User: The target is a cyanobacterial REase AHJR-like domain-containing protein: MTHQENRSPLEHRRLLRLAKEYQEKGFEVILDPSPDDLPPDLAGCSLDLVAVSTDKTIAAEVRSRETLALNGSEDLRHISEKVQMLPGWEFELVITNPRKKSHAHKGQTDD
The starting antibody Fv is: VH: DVQLQESGPSLVKPSQTLSLTCSVTGDISSNSFWSWIRKFPGNRLEYMGYVNYGGNTGYNPSLKSRISITRDTSKNQYYLDLNSVTTEDTATYYCANGNLEYWGQGTLVTVSA VL: DIVLTQSPATLSVTPGNSVSLSCRASQSIAIWLHWYQQKSHESPRLLIKAASLLLSGIPSRFSGSGSGTDFTLSINSVETEDFGMYFCQQYFQQPWTFGGGTKLEIK

Computed backbone of the complex, before any changes:
């Protein structure tokens, strides 16, 4: 929740692109899920995205390197540990960087 | 995609331990949790618990003092032990994968003196 | 524990007619509900995940809807192979729980 309220424009754009990538893979995507819509085992976790398919459910987080430098990664480790204890759930962290030059076709992370 | 098969005794005496084995074959690379479920006479289903790849378990609180779920990953076998059984533990026992998509055929266990 | 109440307990239907089966949760479970079919002497077959996601290989006459506390499994134009037991199951909160089932039988 707190991270969702403070998301940078870079993180927001990457999150929307991630949502489209999941949709193209056949997932149903829930952006910025309400805490009430998540299993209580994820209480205290603020998730950027949940992607649901018949095979699995993915909890995904998008962070810039700036956000990681300012806030650290303890919240992400906590989320990953809780998600790994839920049958059928997986965790994915997507790191994004500013782009100031011409682009090579890069994946979800640069440099 | 995966196949599961339960094995073990069909008759257990009260106060004994019910022990069952789940043998798993097929493509298990995407499956990290294995569950036990039972169906009582009268069609009531009860989720018993799970074991995951790392050996962590989660048990239904109604069974927590009596249940143990373990694994042998080298054999792709998963085990249920239910201690101190009574006639009320008579049920068909199923093993299943973590999202309960793949189920074994079930094995009827009768608890009778 | 979260209680799932299924109604009706028995539903008699003539093949070709459509039916709806109800599952009500004692508290909100969001969308985290499965639907299963179980025929005599068979193990349960998962039909629907996350209240509405139809699994591959399940006929398109099956559909699921609802969220929160009220959920419906619909069968459009029931076929003879559809008769059997239907269960809902929540996977929102441990312990996972099942509904008491609805028996779908020929009228």
């Amino acid at each position: 929740m707190t991270h969702q309220e403070n998301r940078s424009p870079l993180e927001h754009r990457r999150l929307l692109r991630l949502a489209k990538e999941y949709q193209e893979k056949g997932f149903e995507v829930i952006l910025d899920p309400s805490p009430d819509d998540l299993p209580p085992d994820l209480a205290g976790c603020s998730l950027d995205l949940v992607a649901v398919s018949t095979d699995k459910t993915i909890a995904a987080e998008v962070r810039s390197r700036e956000t990681l430098a300012l806030n650290g990664s303890e919240d992400l480790r906590h989320i990953s540990e809780k998600v790994q204890m839920l049958p059928g759930w997986e965790f994915e962290l997507v790191i994004t960087n500013p782009r100031k030059k011409s682009h090579a076709h890069k994946g979800q992370t640069d440099d | 995609d995966v196949q599961l098969q339960e094995s073990g005794p069909s008759l257990v005496k009260p106060s004994q331990t019910l022990s069952l084995t789940c043998s798993v074959t097929g493509d298990i690379s995407s499956n990290s949790f294995w569950s036990w479920i039972r169906k009582f006479p009268g069609n009531r289903l009860e989720y018993m618990g799970y074991v995951n790849y790392g050996g962590n378990t989660g048990y239904n609180p109604s069974l927590k003092s009596r249940i143990s779920i373990t694994r042998d990953t080298s054999k792709n076998q998963y085990y249920l032990d239910l201690n101190s059984v009574t006639t009320e533990d008579t049920a068909t026992y199923y093993c299943a994968n973590g999202n309960l998509e793949y189920w074994g055929q079930g094995t009827l266990v009768t608890v009778s003196a | 524990d979260i209680v799932l109440t299924q109604s009706p307990a028995t539903l008699s239907v003539t093949p070709g007619n459509s039916v709806s089966l109800s599952c009500r949760a004692s508290q909100s479970i969001a969308i985290w509900l499965h639907w299963y079919q179980q025929k005599s002497h068979e193990s349960p077959r998962l039909l629907i995940k996350a209240a509405s996601l139809l699994l591959s290989g399940i006929p398109s006459r099956f559909s699921g809807s609802g969220s929160g506390t009220d959920f419906t499994l619909s069968i459009n134009s029931v076929e003879t192979e559809d008769f059997g037991m239907y269960f809902c199951q929540q996977y929102f909160q441990q312990p996972w729980t099942f509904g008491g089932g609805t028996k779908l039988e020929i009228k």
Where do they meet?

Reply: The light chain covers target D37 to P40 and V52 to T57, with L:W32 also reaching W89. Both chains meet the target's M85 to P87 stretch. H: and L: mark the antibody's heavy and light chains, each numbered sequentially; unprefixed residues are the target's. All structures and effects here come from computed predictions, not measurements.

User: What do L:I31T and L:F92L do? L:I31 grazes I30, and L:F92 rests against L38, P39 and P40.

Reply: They are predicted to impair binding severely. The variant cannot be placed reliably; leucine may cover that nonpolar patch less well, but either mutation could be responsible.

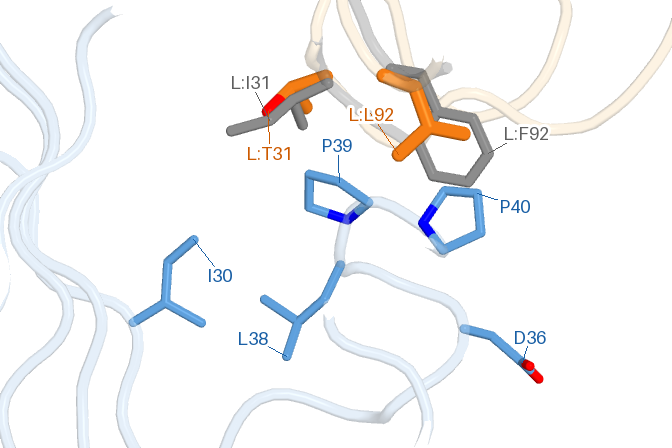
L:F92L and L:I31T are overlaid on the earlier pose near I30 and L38 to P40, with old side chains gray, new ones orange and target residues blue. Only one of the repeated predictions is pictured each time, with dashes for its possible hydrogen bonds; some don't hold up in repeat predictions, and the text doesn't count them.

User: What about H:G98D and L:W96Y? H:G98 brushes P87, while L:W96 lies against it.

Reply: The predicted effect is positive, making this the running best. L:Y96 keeps a ring against P87, and H:D98 lightly touches P87 and G88. These small contact changes leave the gain unexplained.

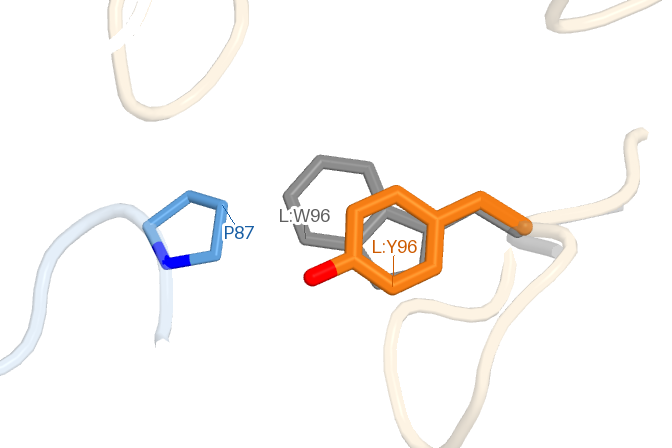
L:W96Y is shown beside P87.

User: Suppose we make L:W32I, L:K49N, L:F92E and L:Q93R. L:W32 hydrogen-bonds to the D37 backbone and contacts P39, V52, T57 and W89. L:K49 bonds to the S53 backbone and meets T54, L:F92 covers P39 and P40, and L:Q93 meets P40.

Reply: That ranks far worse, with no dependable pose. Isoleucine has neither tryptophan's broad ring nor its hydrogen-bond donor, a plausible cost among several.

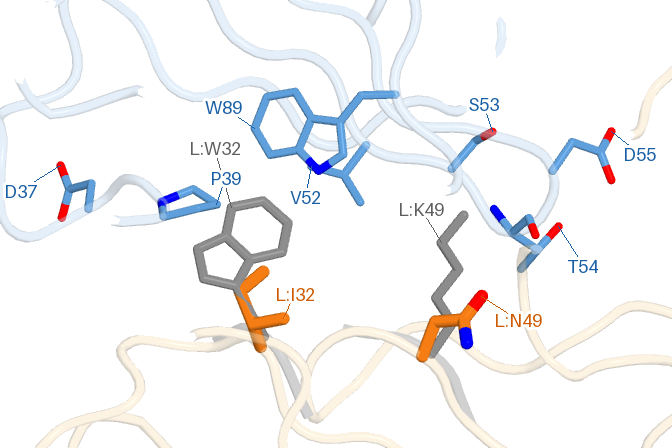
L:W32I and L:K49N are overlaid on the earlier pose near D37, P39, V52 to D55 and W89.

User: And H:N52D, H:D98Q, L:F92Y and L:Y96M? H:N52 skims M85, H:D98 skims P87 and G88, L:F92 covers P39 and P40, and L:Y96 meets P87.

Reply: The set is predicted to be highly damaging, and its placement is uncertain. Losing the ring beside P87 may contribute.

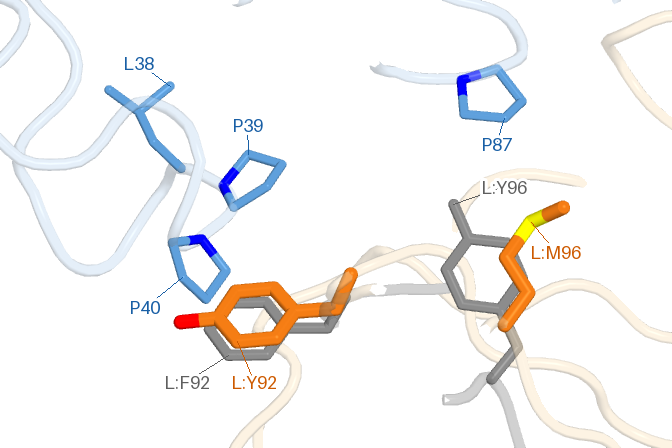
L:F92Y and L:Y96M appear with L38 to P40 and P87.

User: How do H:Y53D, H:G54S, H:N99D and L:L55M fare? The first two positions lack steady contacts, H:N99 grazes D55, and L:L55 rests on T54.

Reply: This variant scores above the running best and replaces it. L:M55 stays against T54, H:D99 brushes D55, P87 and G88, and the other two still make no lasting contact. Nothing here clearly explains the gain.

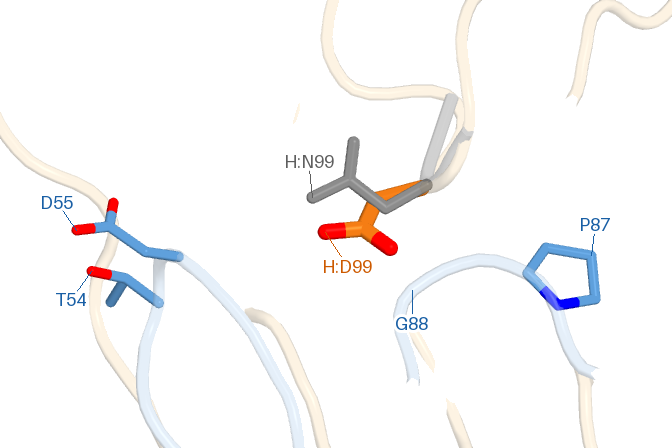
H:N99D is shown near T54, D55, P87 and G88.

User: Consider H:F33Y, L:A30Y, L:F92L and L:Y96A. H:F33 lies across M85, L86 and P87, L:A30 meets D37, L:F92 covers P39 and P40, and L:Y96 now just grazes P87.

Reply: The predicted effect is strongly negative, and no trustworthy pose emerges. Removing rings beside the prolines or crowding D37 could each be costly.

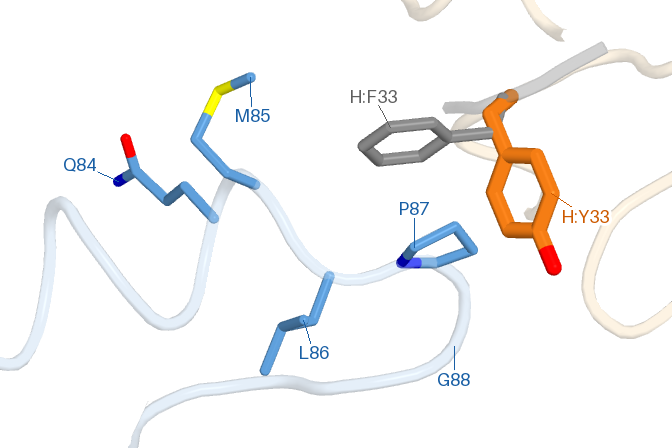
H:F33Y is overlaid on the earlier pose beside Q84 to G88.

User: What of L:I31V, L:A50T and L:L54V? The existing residues lightly touch I30, V52 and T54, respectively.

Reply: The variant scores far below the running best and has no reliable placement. Such faint contacts hardly explain that, though branching near the backbone at L:50 and L:54 might distort their loop.

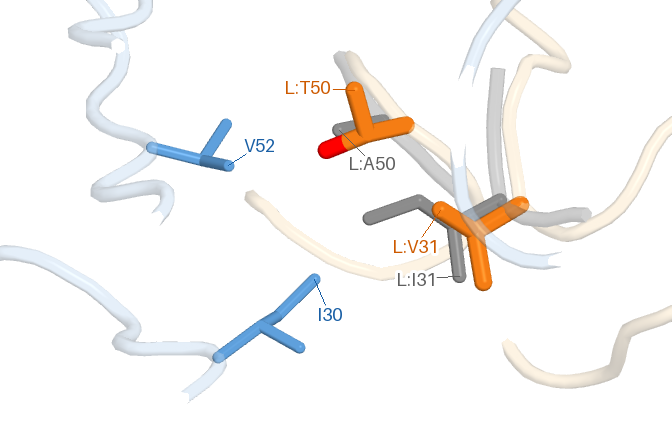
L:A50T and L:I31V are overlaid on the earlier pose near I30 and V52.

User: How about H:F33H with H:W34V? H:F33 spans M85 to P87, and H:W34 has no steady target contact.

Reply: The pair ranks worse. H:H33 hydrogen-bonds to the Q84 backbone and keeps L86 and P87 but loses M85, while L:F92 gains L38. H:V34 stays off the target, so any cost there may come from weaker support inside the antibody.

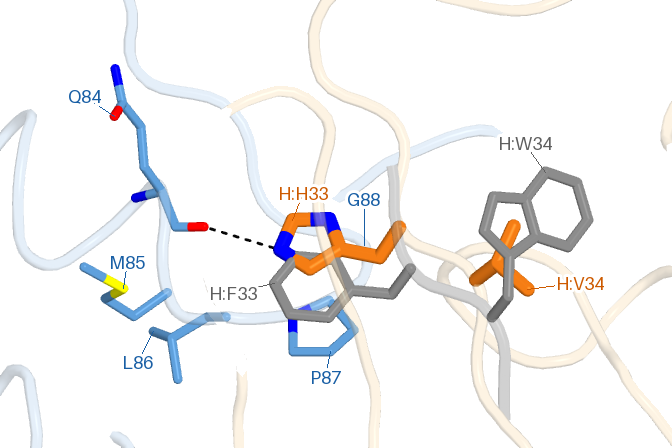
H:F33H and H:W34V appear with Q84 to G88.

User: And the same H:F33H with H:N56I, where H:N56 rests against M85?

Reply: This is predicted to be tolerated, ranking about level, so the running best stays. H:H33 bonds to the Q84 backbone and meets P87, H:I56 contacts Q84, and H:Y50 gains M85 and P87. Possibly offsetting this, L:W32 loses P39, L:K49 loses its bond to the T54 backbone, and H:D98 nears the like-charged E90.

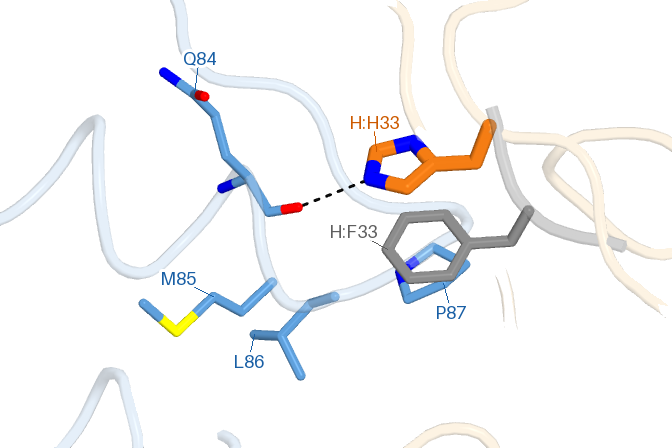
H:F33H is shown beside Q84 to P87.

User: What follows from H:F33V, H:D98L and L:F92E? The current residues cover M85 to P87, skim P87 and G88, and cover P39 and P40, respectively.

Reply: They are predicted to impair binding greatly, leaving the pose unresolved. A small valine and a charged glutamate are probably poor substitutes for rings on nonpolar surfaces.

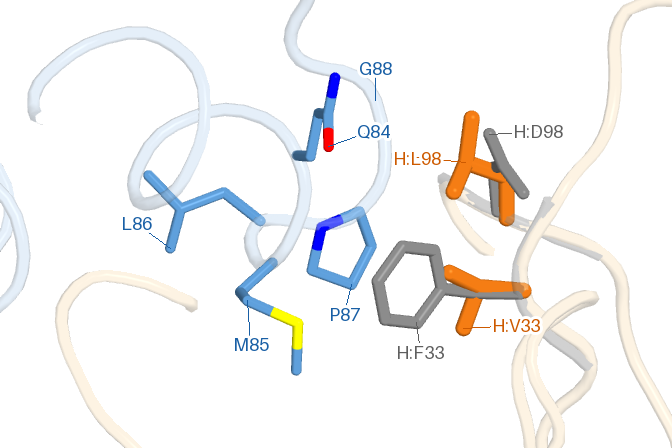
H:F33V and H:D98L are overlaid on the earlier pose near Q84 to G88.

User: Take H:D98E, L:L54M, L:M55A and L:Y96N. H:D98 brushes P87 and G88, L:L54 brushes T54, L:M55 lies against T54, and L:Y96 grazes P87.

Reply: These rank far worse, again without a credible pose. The shorter side chains at L:55 and L:96 may leave T54 and P87 uncovered.

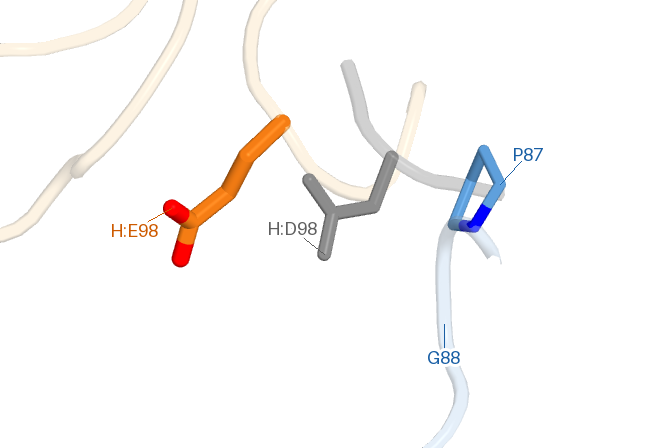
H:D98E is overlaid on the earlier pose beside P87 and G88.

User: What happens with H:D98L, L:L54N and L:F92L? The first two positions lightly touch P87 and G88, and T54, respectively; L:F92 covers P39 and P40.

Reply: The predicted effect is strongly negative. H:L98 settles against P87 and G88, L:N54 still grazes T54, and L:L92 keeps both prolines, but L:W32 loses P39. That loss may matter, although the contacts scarcely account for so large a drop.

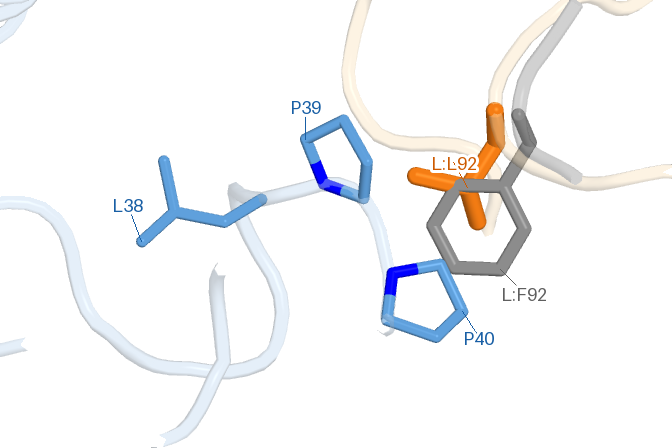
L:F92L is shown with L38, P39 and P40.

User: How do H:N31R, H:F33H and L:Y91F compare? Only H:F33 has steady contacts, with M85 to P87.

Reply: They are predicted to be advantageous and become the running best. H:H33 bonds to the Q84 backbone while touching L86 and P87, L:F91 reaches P87, and H:R31 makes no steady contact. H:Y50 now meets M85 and P87 and bonds to the M85 backbone, though L:K49 loses its T54 bond. Closer enclosure of this stretch likely helps, but the histidine's earlier results argue against crediting it alone.

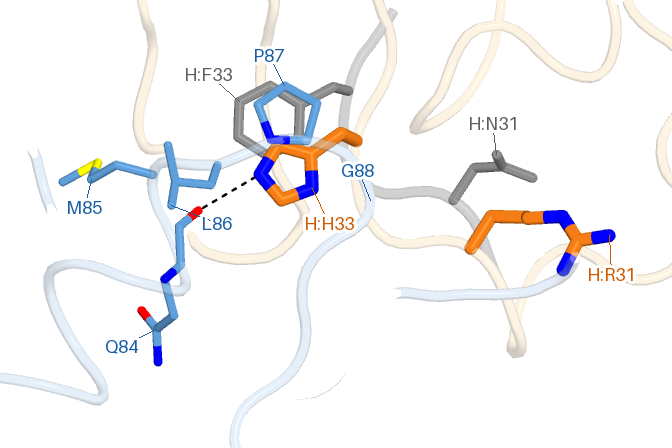
H:F33H and H:N31R appear with Q84 to G88.

User: What about L:A30P, L:F92I and L:Y96I? These positions contact D37, L38 to P40, and P87, respectively.

Reply: The variant scores far below the running best, with no convincing placement. It removes aromatic rings from both proline patches, and the new proline may strain its loop.

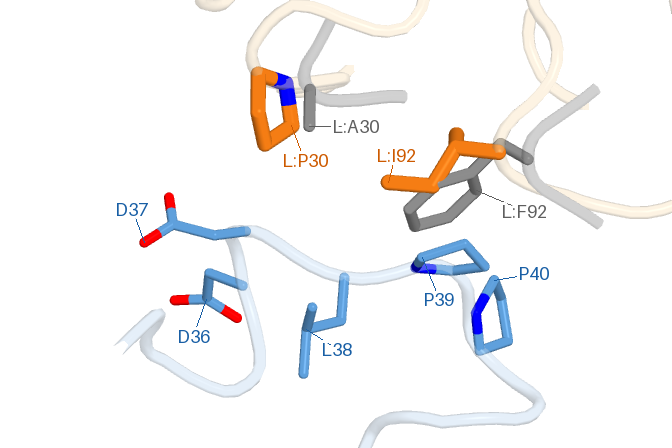
L:F92I and L:A30P are overlaid on the earlier pose near D36 to P40.

User: And L:A30K, L:F91M and L:Y96L? L:A30 meets D37, and both rings rest against P87.

Reply: These are predicted to be very damaging. L:K30 contacts D36 instead, L:M91 only grazes P87, and L:L96 has no steady contact. Uncovering P87 is the likeliest cause, since proline stacks well against aromatic faces.

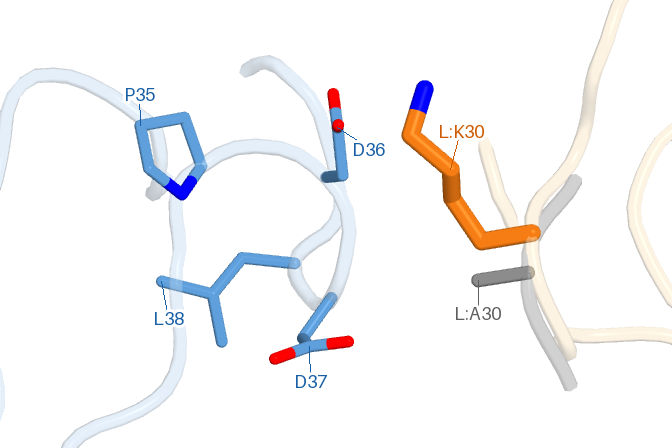
L:A30K is shown beside P35 to L38.

User: What do H:H33F, L:A30S and L:M55F do? H:H33 bonds to Q84 and touches L86 and P87, L:A30 meets D37, and L:M55 meets T54.

Reply: They rank far worse. L:S30 and L:F55 keep those partners, and L:K49 regains its T54 bond. H:F33 spans M85 to P87 but cannot bond to Q84, and H:Y50 loses its hold on M85 and P87. This suggests that histidine leaves room for H:Y50, though the other mutations may share the blame.

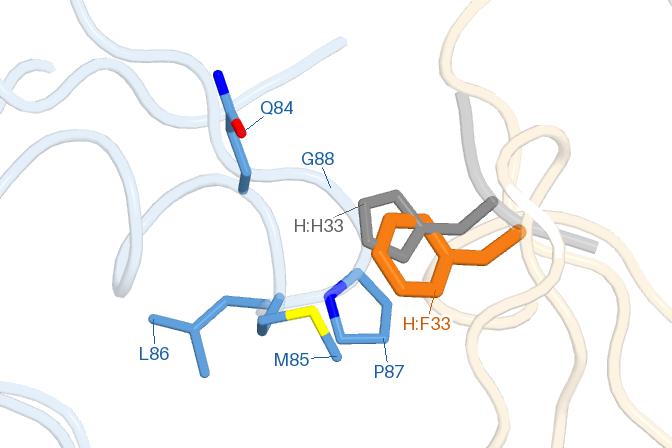
H:H33F is shown beside Q84 to G88.

User: Which design is best overall?

Reply: The one carrying H:N31R, H:F33H, H:Y53D, H:G54S, H:G98D, H:N99D, L:L55M, L:Y91F and L:W96Y. It ranks far better than the start, with a confidently predicted interface: VH: DVQLQESGPSLVKPSQTLSLTCSVTGDISSRSHWSWIRKFPGNRLEYMGYVNDSGNTGYNPSLKSRISITRDTSKNQYYLDLNSVTTEDTATYYCANDDLEYWGQGTLVTVSA VL: DIVLTQSPATLSVTPGNSVSLSCRASQSIAIWLHWYQQKSHESPRLLIKAASLLMSGIPSRFSGSGSGTDFTLSINSVETEDFGMYFCQQFFQQPYTFGGGTKLEIK

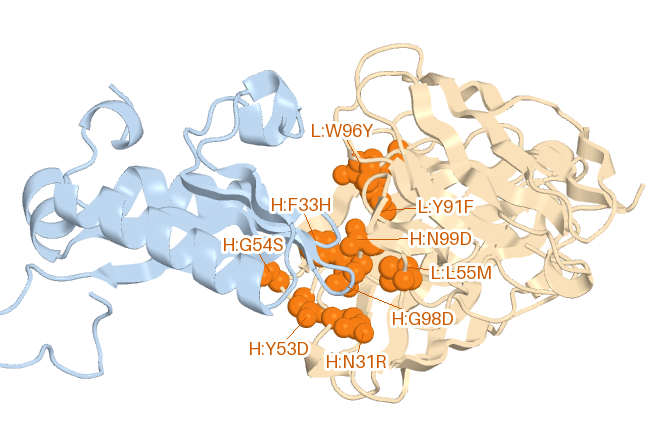
The final complex shows the target in pale blue, the binder in pale orange and the changed side chains as orange spheres.

User: So what does this target want from a binder?

Reply: The predictions favor aromatic rings against its prolines: L:W32 at P39 and W89, L:F92 along L38 to P40, and H:Y50, L:F91 and L:Y96 around P87. They also favor hydrogen bonds to exposed target backbone, from L:W32 to D37, L:K49 to S53, H:H33 and H:N52 to Q84, and H:Y50 to M85. A small L:A30 beside D37, leucine at L:53 against V52 and methionine at L:55 against T54 complete the modelled fit.

They argue against replacing the light-chain rings with aliphatic or polar side chains. Every variant altering L:F92 ranks far worse, even one with tyrosine, as does every variant altering L:A30 or L:L54. Since mutations always come in groups, these preferences remain inferences from combinations.